# Mutating a minibinder against peptidoglycan-associated protein/histidine kinase response regulator-like protein

The surface this binder covers is largely helical and rich in aromatic and aliphatic side chains, with loops that present several arginines. It belongs to the target, peptidoglycan-associated protein/histidine kinase response regulator-like protein, and the 65-residue starting binder lays three helices across it.

Target sequence: MTHRKSYTISDFYQFYLSNIERDTVYDIDYKVYRQIIEDYFKFIADQVIEHSREFKLPCRLGNLSIVKRRPKNFDNKSLRIDYHESAIQGKAVYFINEHSNFFKFRFLWSKKDSLLKNKTRYQFVATRANKRRLAQIIKNREHDYVEIK

Starting binder: MDFLDEFFELDKDEERKKVRKKVAKDFLEKDEDLLDSGYIDEVIKIIGKGLGNLFEPILKKKKKN

Folding the sequences together gives this model.
């Protein structure tokens, strides 16, 4: 049987306590420590989603952002041909999804230059709430994200 | 980490600001010696509470002495 240590936020709190002086303002209760960490990651989520910022993950795990990409094969599998307009232009022209403005949006975990040994073991799947918020931003055209190829 | 300074400036109390900076710095600057699969998995889980879930294909990824 293998031994795998399972770290919790409480273990991170113990690591924190080992690095501070007792009887200082830094000597905080676990509840306060936990709230700070939770507030911090809520803020990061807001910056990534609401402001299109890129977050450098701790431990050199890479970077997390939201990006958009124009579909490579929008001409034959995911789009319907506009035959009228195609005839006018002399080339294939496609009907395009009005809500997405011709782009596919996704959360991107860039693992380039990361310390991960097995980069394919992990993938990022946004929470249901964050996915819903992203869809709302796109639908309402509240703001935009970085385009990639 | 430029937008992280914005996070700290949301707090009006200078002492709380210092504490939040210390906590965040300690969390973000963990030594590479803690990068075994168990630590990485939990860091990913903590990040997931704010941003998303990360799938772990195997419950135990490596042996630990």
């Amino acid at each position: 049987m293998t031994h795998r240590k399972s770290y919790t936020i409480s273990d991170f709190y113990q690591f924190y306590l080992s690095n501070i002086e007792r009887d200082t303002v830094y000597d905080i209760d676990y509840k306060v420590y936990r709230q700070i960490i939770e507030d911090y990651f809520k803020f990061i989520a807001d910056q990534v989603i609401e402001h299109s910022r890129e977050f450098k993950l701790p431990c050199r795990l890479g970077n997390l952002s939201i990006v958009k990409r124009r579909p490579k094969n929008f001409d034959n599998k995911s789009l319907r041909i506009d035959y009228h307009e195609s005839a006018i232009q002399g080339k294939a022209v496609y009907f395009i999804n009005e809500h997405s403005n011709f782009f596919k949006f996704r959360f991107l975990w860039s693992k380039k230059d990361s310390l991960l040994k097995n980069k394919t073991r992990y993938q990022f799947v946004a929470t249901r709430a964050n996915k819903r918020r992203l869809a709302q931003i796109i639908k309402n055209r509240e703001h935009d994200y970085v385009e990639i190829k | 980490m430029d937008f992280l300074d914005e996070f700290f400036e949301l707090d009006k109390d200078e002492e709380r600001k210092k504490v939040r900076k210390k906590v965040a710095k300690d969390f973000l600057e963990k030594d590479e010696d803690l990068l075994d699969s168990g630590y990485i998995d939990e860091v990913i889980k903590i990040i997931g509470k704010g941003l998303g879930n990360l799938f772990e294909p195997i419950l135990k990824k490596k042996k630990k002495n």

All structures and binding changes here are computed by a model, not measured. Each mutant is made from the best design so far, called the working design, and compared with it. Residues belong to the binder unless marked as the target's.

## Mutant 1

L4 and L28 rest on target Y40, and L28 also on target P58. E32 forms a salt bridge with target R60 and touches target L115. Do L4->F, L28->F and E32->D improve affinity?

Result: No, predicted affinity is steady, and the working design stands. Both phenylalanines keep the leucines' contacts and F28 adds target F41, while the shorter D32 loses its partners. A gain and a loss may cancel.

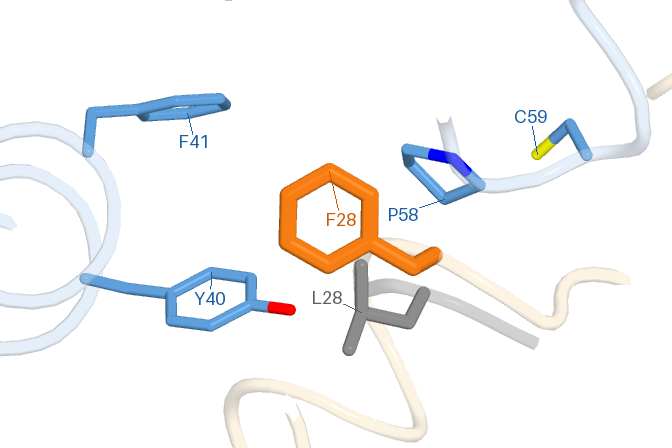
L28->F beside target Y40, F41, P58 and C59, with the old side chain gray, the new one orange and the target's residues blue. Here and below, any dashes link polar atoms that lie close in one sampled model; the text follows the consensus of the predictions, so the two can differ.

## Mutant 2

L4 lies against target Y40, loop residue F55 grazes target Y122, Q123 and V125, and strand residue P57 brushes target R121. Is a mutant with L4->V, F55->L and P57->W an improvement?

Result: No, it is predicted to be a large step backward and is discarded. The model cannot place this binder reliably, so there are no contacts to explain the loss.

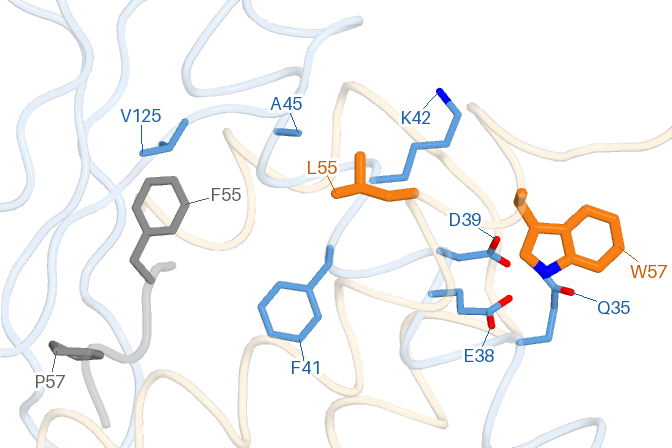
F55->L and P57->W, laid onto the earlier design's pose, near target F41, K42, A45 and V125.

## Mutant 3

A24 in helix 2 has no stable partner, and L54 in helix 3 only skims target Q123, F124 and V125. If we make A24->V and L54->S, do we lose affinity?

Result: No, we gain predicted affinity, and this becomes the working design. V24 reaches target Y40, and S54 makes a backbone-to-backbone hydrogen bond with target V125, as G50 does with target K42. Added packing, a closer backbone approach or both could be responsible.

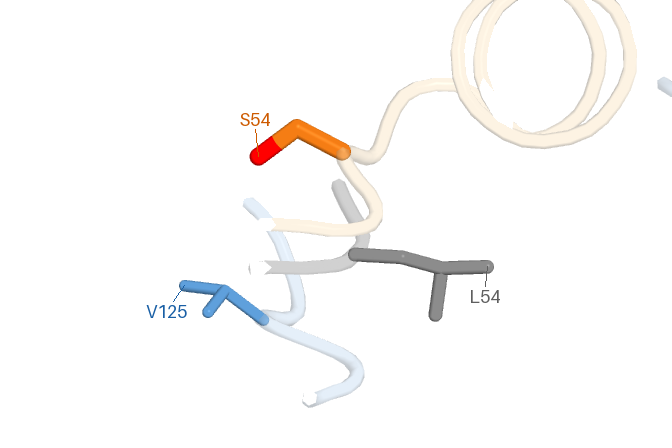
L54->S beside target V125, with the old binder laid onto the new pose.

## Mutant 4

V24 sits on target Y40, and loop residue Y39 on target Y7 and F12. Would you keep or drop a mutant with V24->A and Y39->N?

Result: Drop it; modelled binding suffers. A24 hardly reaches the target, and N39 meets target S6 and Y7 but not F12. Both mutations shrink side chains that face aromatic rings, which probably costs packing.

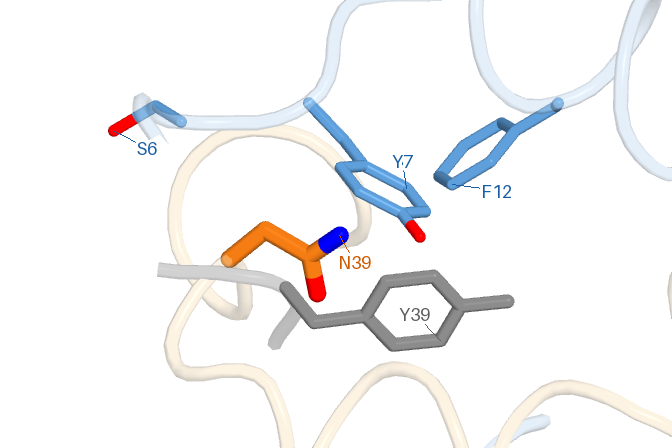
Y39->N beside target S6, Y7 and F12.

## Mutant 5

I40 in helix 3 touches target L61, binder F55 now lies on target W109 and F124, and P57 grazes target R121 and Y122. How do I40->E, F55->H and P57->F affect the thermodynamic favourability of binding?

Result: It is predicted to go up, and all three mutations join the working design. The pose shifts. E40 hydrogen-bonds to target N118, Y122 and the K117 backbone, H55 makes a backbone hydrogen bond to target T127, and F57 settles among hydrophobic target residues including V48, I49 and F107. Any of these could contribute.

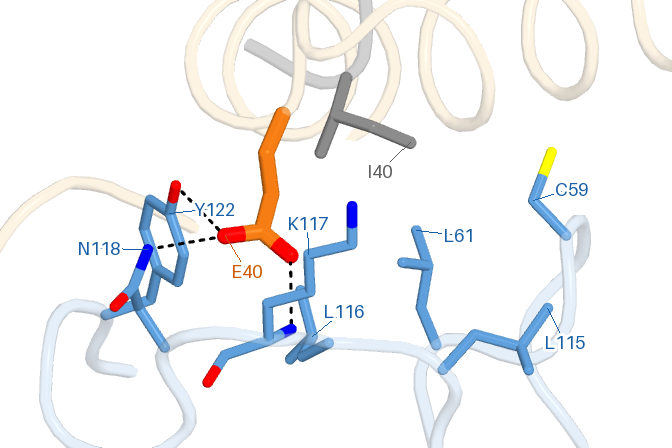
I40->E among target L61, L116, K117, N118 and Y122.

## Mutant 6

E6 touches target F43 and forms a salt bridge with target R53. Strand residue E56 pairs with target R133, though close to target D46, and loop residue K61 lies against target R121 and Y122. Do E6->F, E56->K and K61->I do anything to binding?

Result: Yes, they greatly weaken it in the model and are discarded. F6 keeps target F43, I61 keeps target R121, and K56 merely brushes target T127. Losing both salt bridges is a plausible cause, though neither loss is tested alone here.

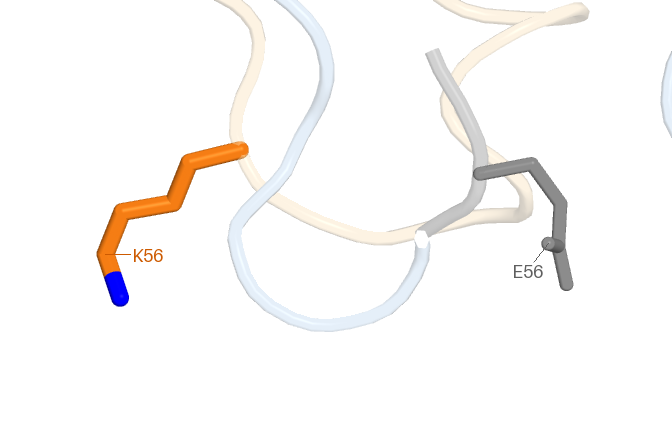
E56->K, with the old binder laid onto the new pose and no target residue close enough to draw.

## Mutant 7

R20 in helix 2 leans on target I36. Strand residue I58 pairs its backbone with target V125 and touches target T127. Do R20->E and I58->K improve affinity?

Result: No, computed affinity drops, so the working design stays. Both new residues retain the old contacts, leaving the drop unexplained. Altered charge or lysine's weaker preference for strands might matter.

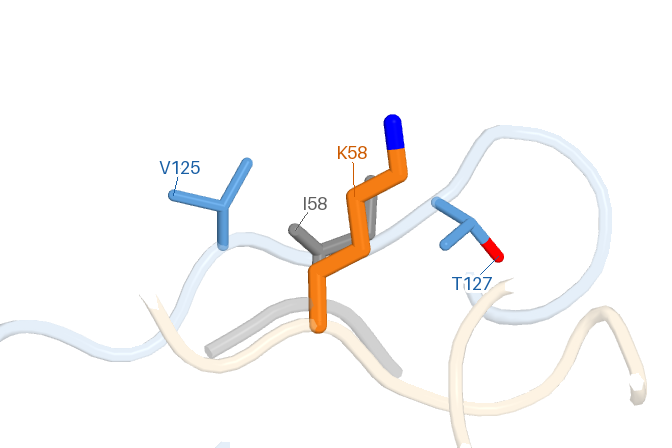
I58->K beside target V125 and T127.

## Mutant 8

D26 touches target Y16, loop residue G38 grazes target R4, and I44 in helix 3 nestles among target L61, W109, L116 and Y122. Would D26->L, G38->D and I44->W improve on the working design?

Result: No, the prediction is far worse, and they are set aside. L26 adds target N19, D38 remains peripheral, and W44 keeps the same neighbours, while D31, E32 and L35 lose contacts. Tryptophan may crowd its site, or the loop may need glycine's flexibility.

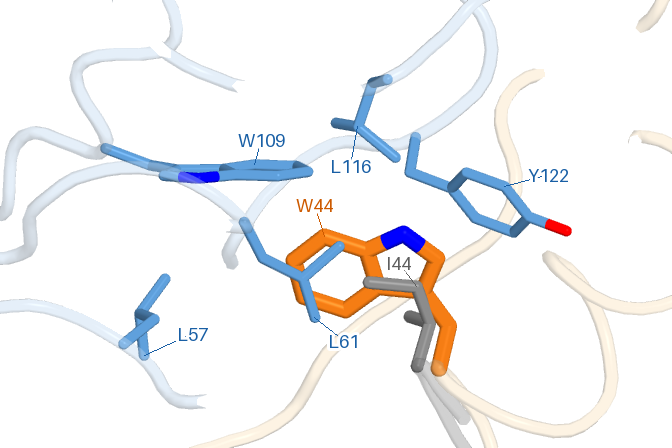
I44->W among target L57, L61, W109, L116 and Y122.

## Mutant 9

F7 in helix 1 covers target D39, Y40 and F43, R20 touches target I36, and E40 hydrogen-bonds to target K117, N118 and Y122. If we make F7->T, R20->W and E40->F, do we lose affinity?

Result: Yes, predicted affinity falls sharply, and the mutant is dropped. T7 has no lasting contact, W20 stays on target I36, and F40 touches target L115 and L116 without hydrogen bonds. Lost aromatic packing and lost polar bonds are both likely costs.

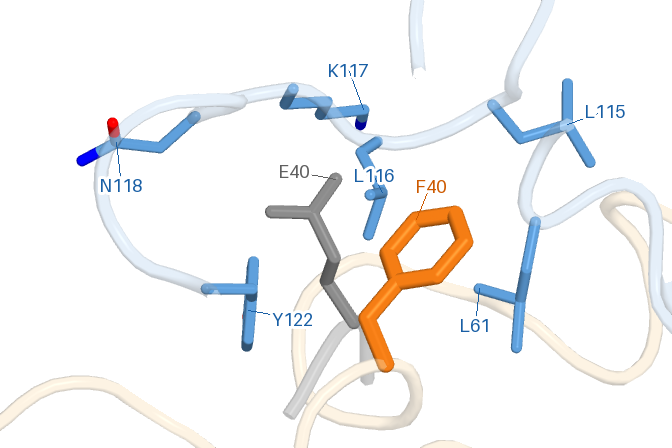
E40->F among target L115, L116, K117, N118 and Y122.

## Mutant 10

F3 contacts the target's F43, Q47, R53 and F55, and D31 its F12 and C59. E56 bonds to target N130 and R133 but sits near the like-charged target D46. Would you keep or drop F3->L, D31->L and E56->F?

Result: Keep them; predicted binding improves, giving a new working design. L3 adds target I44, L31 retains target F12, and F56 lies on target A45 and I49. Better hydrophobic matching may explain the gain, and the salt bridge at position 56 appears dispensable.

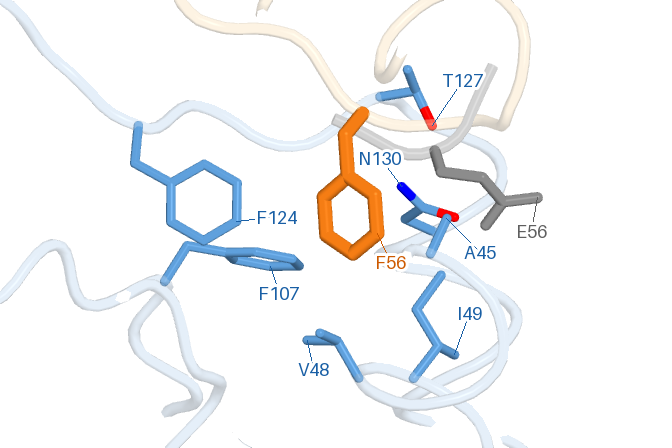
E56->F near target A45, V48, I49 and F124.

## Mutant 11

K30 in helix 2 rests on target F12 and F15, while K64, near the chain's end, has no regular partner. How do K30->M and K64->N affect the favourability of binding?

Result: It is essentially unaffected in the model, and the working design stands. M30 touches the same rings, suggesting that methionine can stand in for lysine's hydrocarbon stem. N64 stays free.

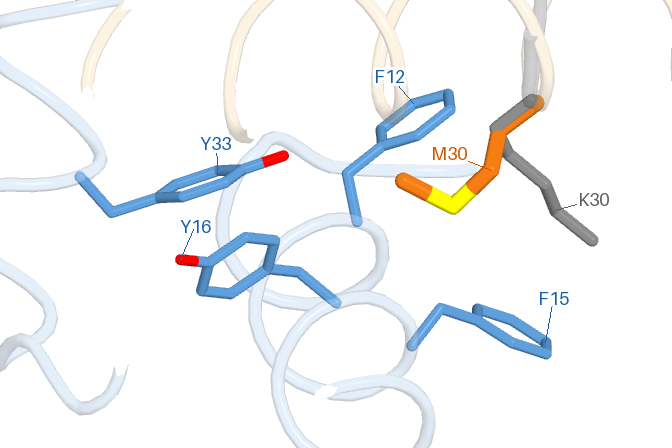
K30->M beside target F12, F15, Y16 and Y33.

## Mutant 12

L28 touches target P58, and strand residue L59 only skims target Q123. Do L28->Y and L59->K do anything to binding at all?

Result: Not really; they are predicted to be neutral and are not adopted. Y28 adds packing and a hydrogen bond with target Y40, while K59 remains marginal. E40 loses its hydrogen bond to target Y122, perhaps offsetting the addition.

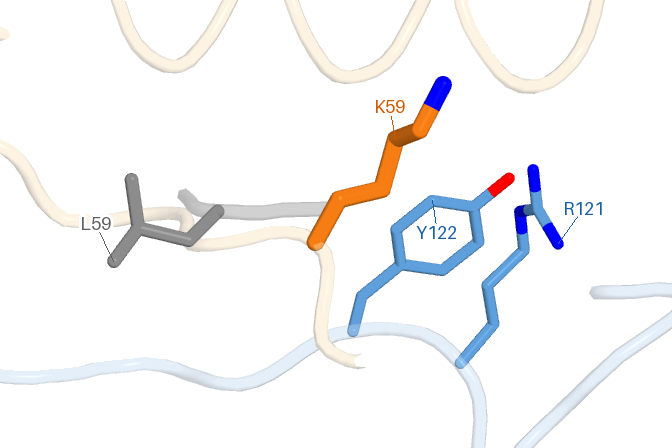
L59->K near target R121 and Y122, with the old binder laid onto the new pose.

## Mutant 13

L28 again starts on target P58, and K45 in helix 3 brushes target S6. Do L28->Y and K45->E improve affinity?

Result: No, expected affinity holds level, so the working design is unchanged. Y28 hydrogen-bonds to target Y40, and E45 to target S6. Such bonds may do little more than replace those made with water.

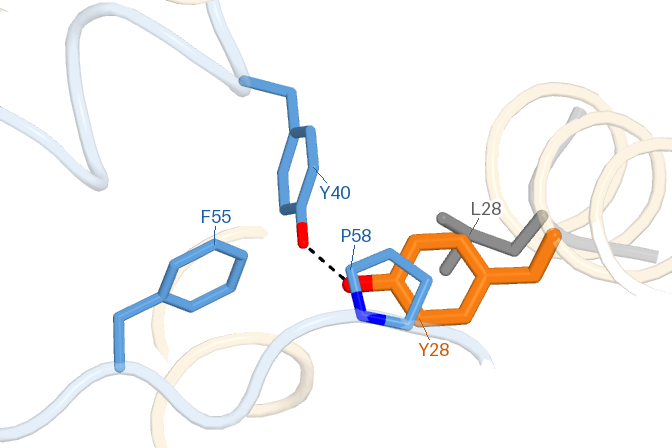
L28->Y beside the target's Y40, F55 and P58.

## Mutant 14

F56 lies on target A45 and I49, while F57 now only grazes target F124 through T127. Is restoring the starting residues, with F56->E and F57->P, an improvement?

Result: No, the prediction is roughly equal, and both phenylalanines stay. E56 touches target T127 and hydrogen-bonds to the backbone of target R128, while P57 skims target V125. Neither ring seems essential, so the gains in mutants 5 and 10 may owe more to their other mutations.

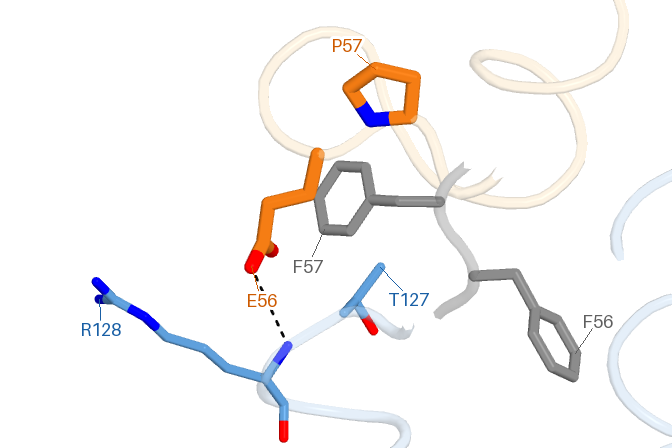
F56->E and F57->P near target T127 and R128, with the old binder laid onto the new pose.

## Mutant 15

L34 in helix 2 meets target Y7 and F12, and G50 in helix 3 scarcely reaches target F41. If we make L34->I and G50->F, do we lose affinity?

Result: No, computed affinity is kept, though the mutant is not carried forward. I34 holds the same partners, and F50 spreads over target I9, I37, E38 and F41. The contacts do not explain why this extra packing brings no gain.

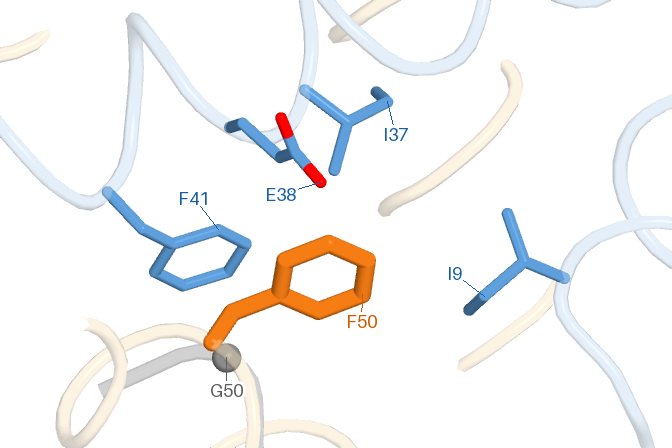
G50->F against target I9, I37, E38 and F41.

## Mutant 16

E42 in helix 3 touches target S6 and hydrogen-bonds to the backbone of target Y7, while G50 grazes target F41. Would you keep or drop E42->W and G50->M?

Result: Either way; modelled binding hardly shifts, and the working design remains. W42 lies along target R4 through Y7, bonding to the target's K5 backbone, and M50 covers the patch F50 did. More bulk here seems tolerated but unrewarded.

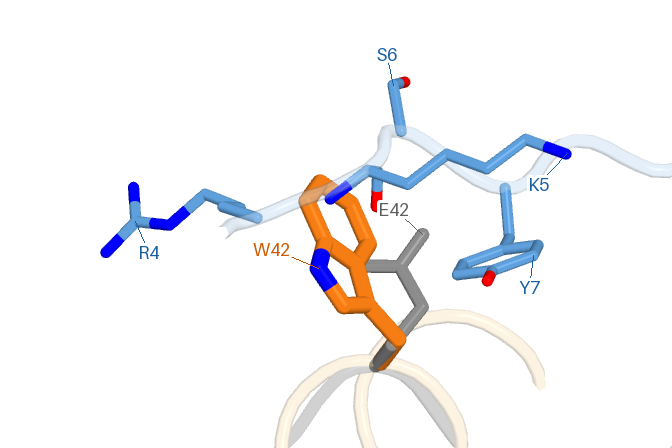
E42->W along target R4, K5, S6 and Y7.

## Mutant 17

D26 touches target Y16 and hydrogen-bonds to target N19, K30 rests on target F12 and F15, and G38 has no stable partner. How do D26->N, K30->I and G38->W affect the favourability of binding?

Result: It is predicted to go down, and the mutant is dropped. N26 loses the hydrogen bond, I30 keeps both rings, and W38 reaches target K117. The missing bond may matter, as may replacing the loop glycine, a change shared with mutant 8.

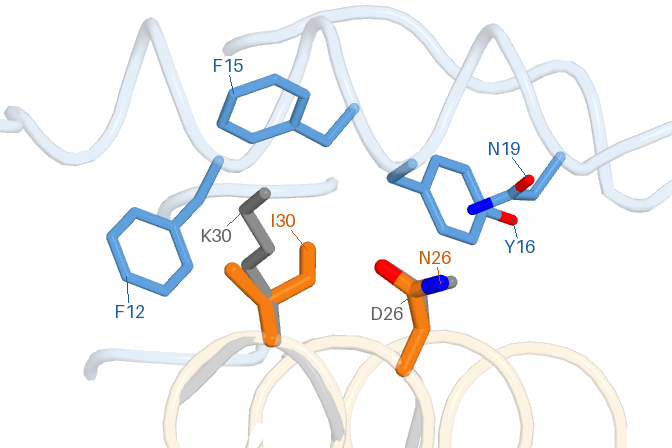
D26->N and K30->I beside target F12, F15, Y16 and N19.

## What this target wants from a binder

The best design is mutant 10, predicted to bind far better than the start. It carries F3->L, A24->V, D31->L, I40->E, L54->S, F55->H, E56->F and P57->F.

Final binder: MDLLDEFFELDKDEERKKVRKKVVKDFLEKLEDLLDSGYEDEVIKIIGKGLGNSHFFILKKKKKN

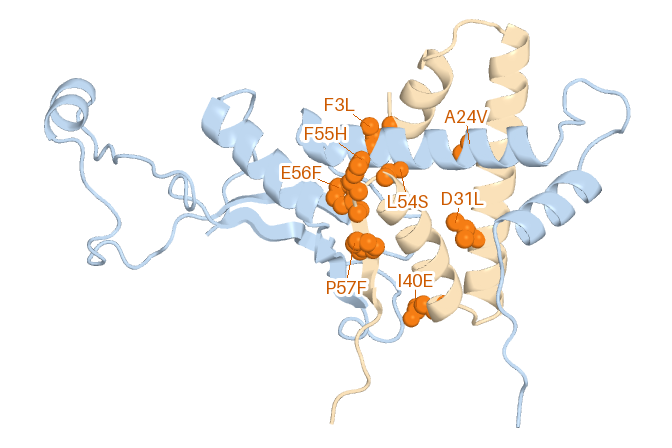
The final complex, with the target pale blue, the binder pale orange and side chains that differ from the start as orange spheres.

The predictions favour a broad hydrophobic face. L3 and F7 cover target F43, V23 and V24 meet target I36, I37 and Y40, F27 and L31 lie on target F12, and I44 sits against target W109 and Y122. They also favour designs with polar anchors: E6 paired with target R53, D26 with target N19, E40 with target K117 and Y122, and D41 with target R121. S54 and H55 add hydrogen bonds involving backbone atoms. Because mutations come in groups, each residue's share is an inference.

The predictions argue against combinations that remove the ring at position 7, put phenylalanine in place of E6 or E40, enlarge I44 to tryptophan, shrink V24 and Y39, or replace G38 or R20. Extra contacts at positions 28, 42 and 50 bring no predicted gain, so touching more of this target is not enough by itself.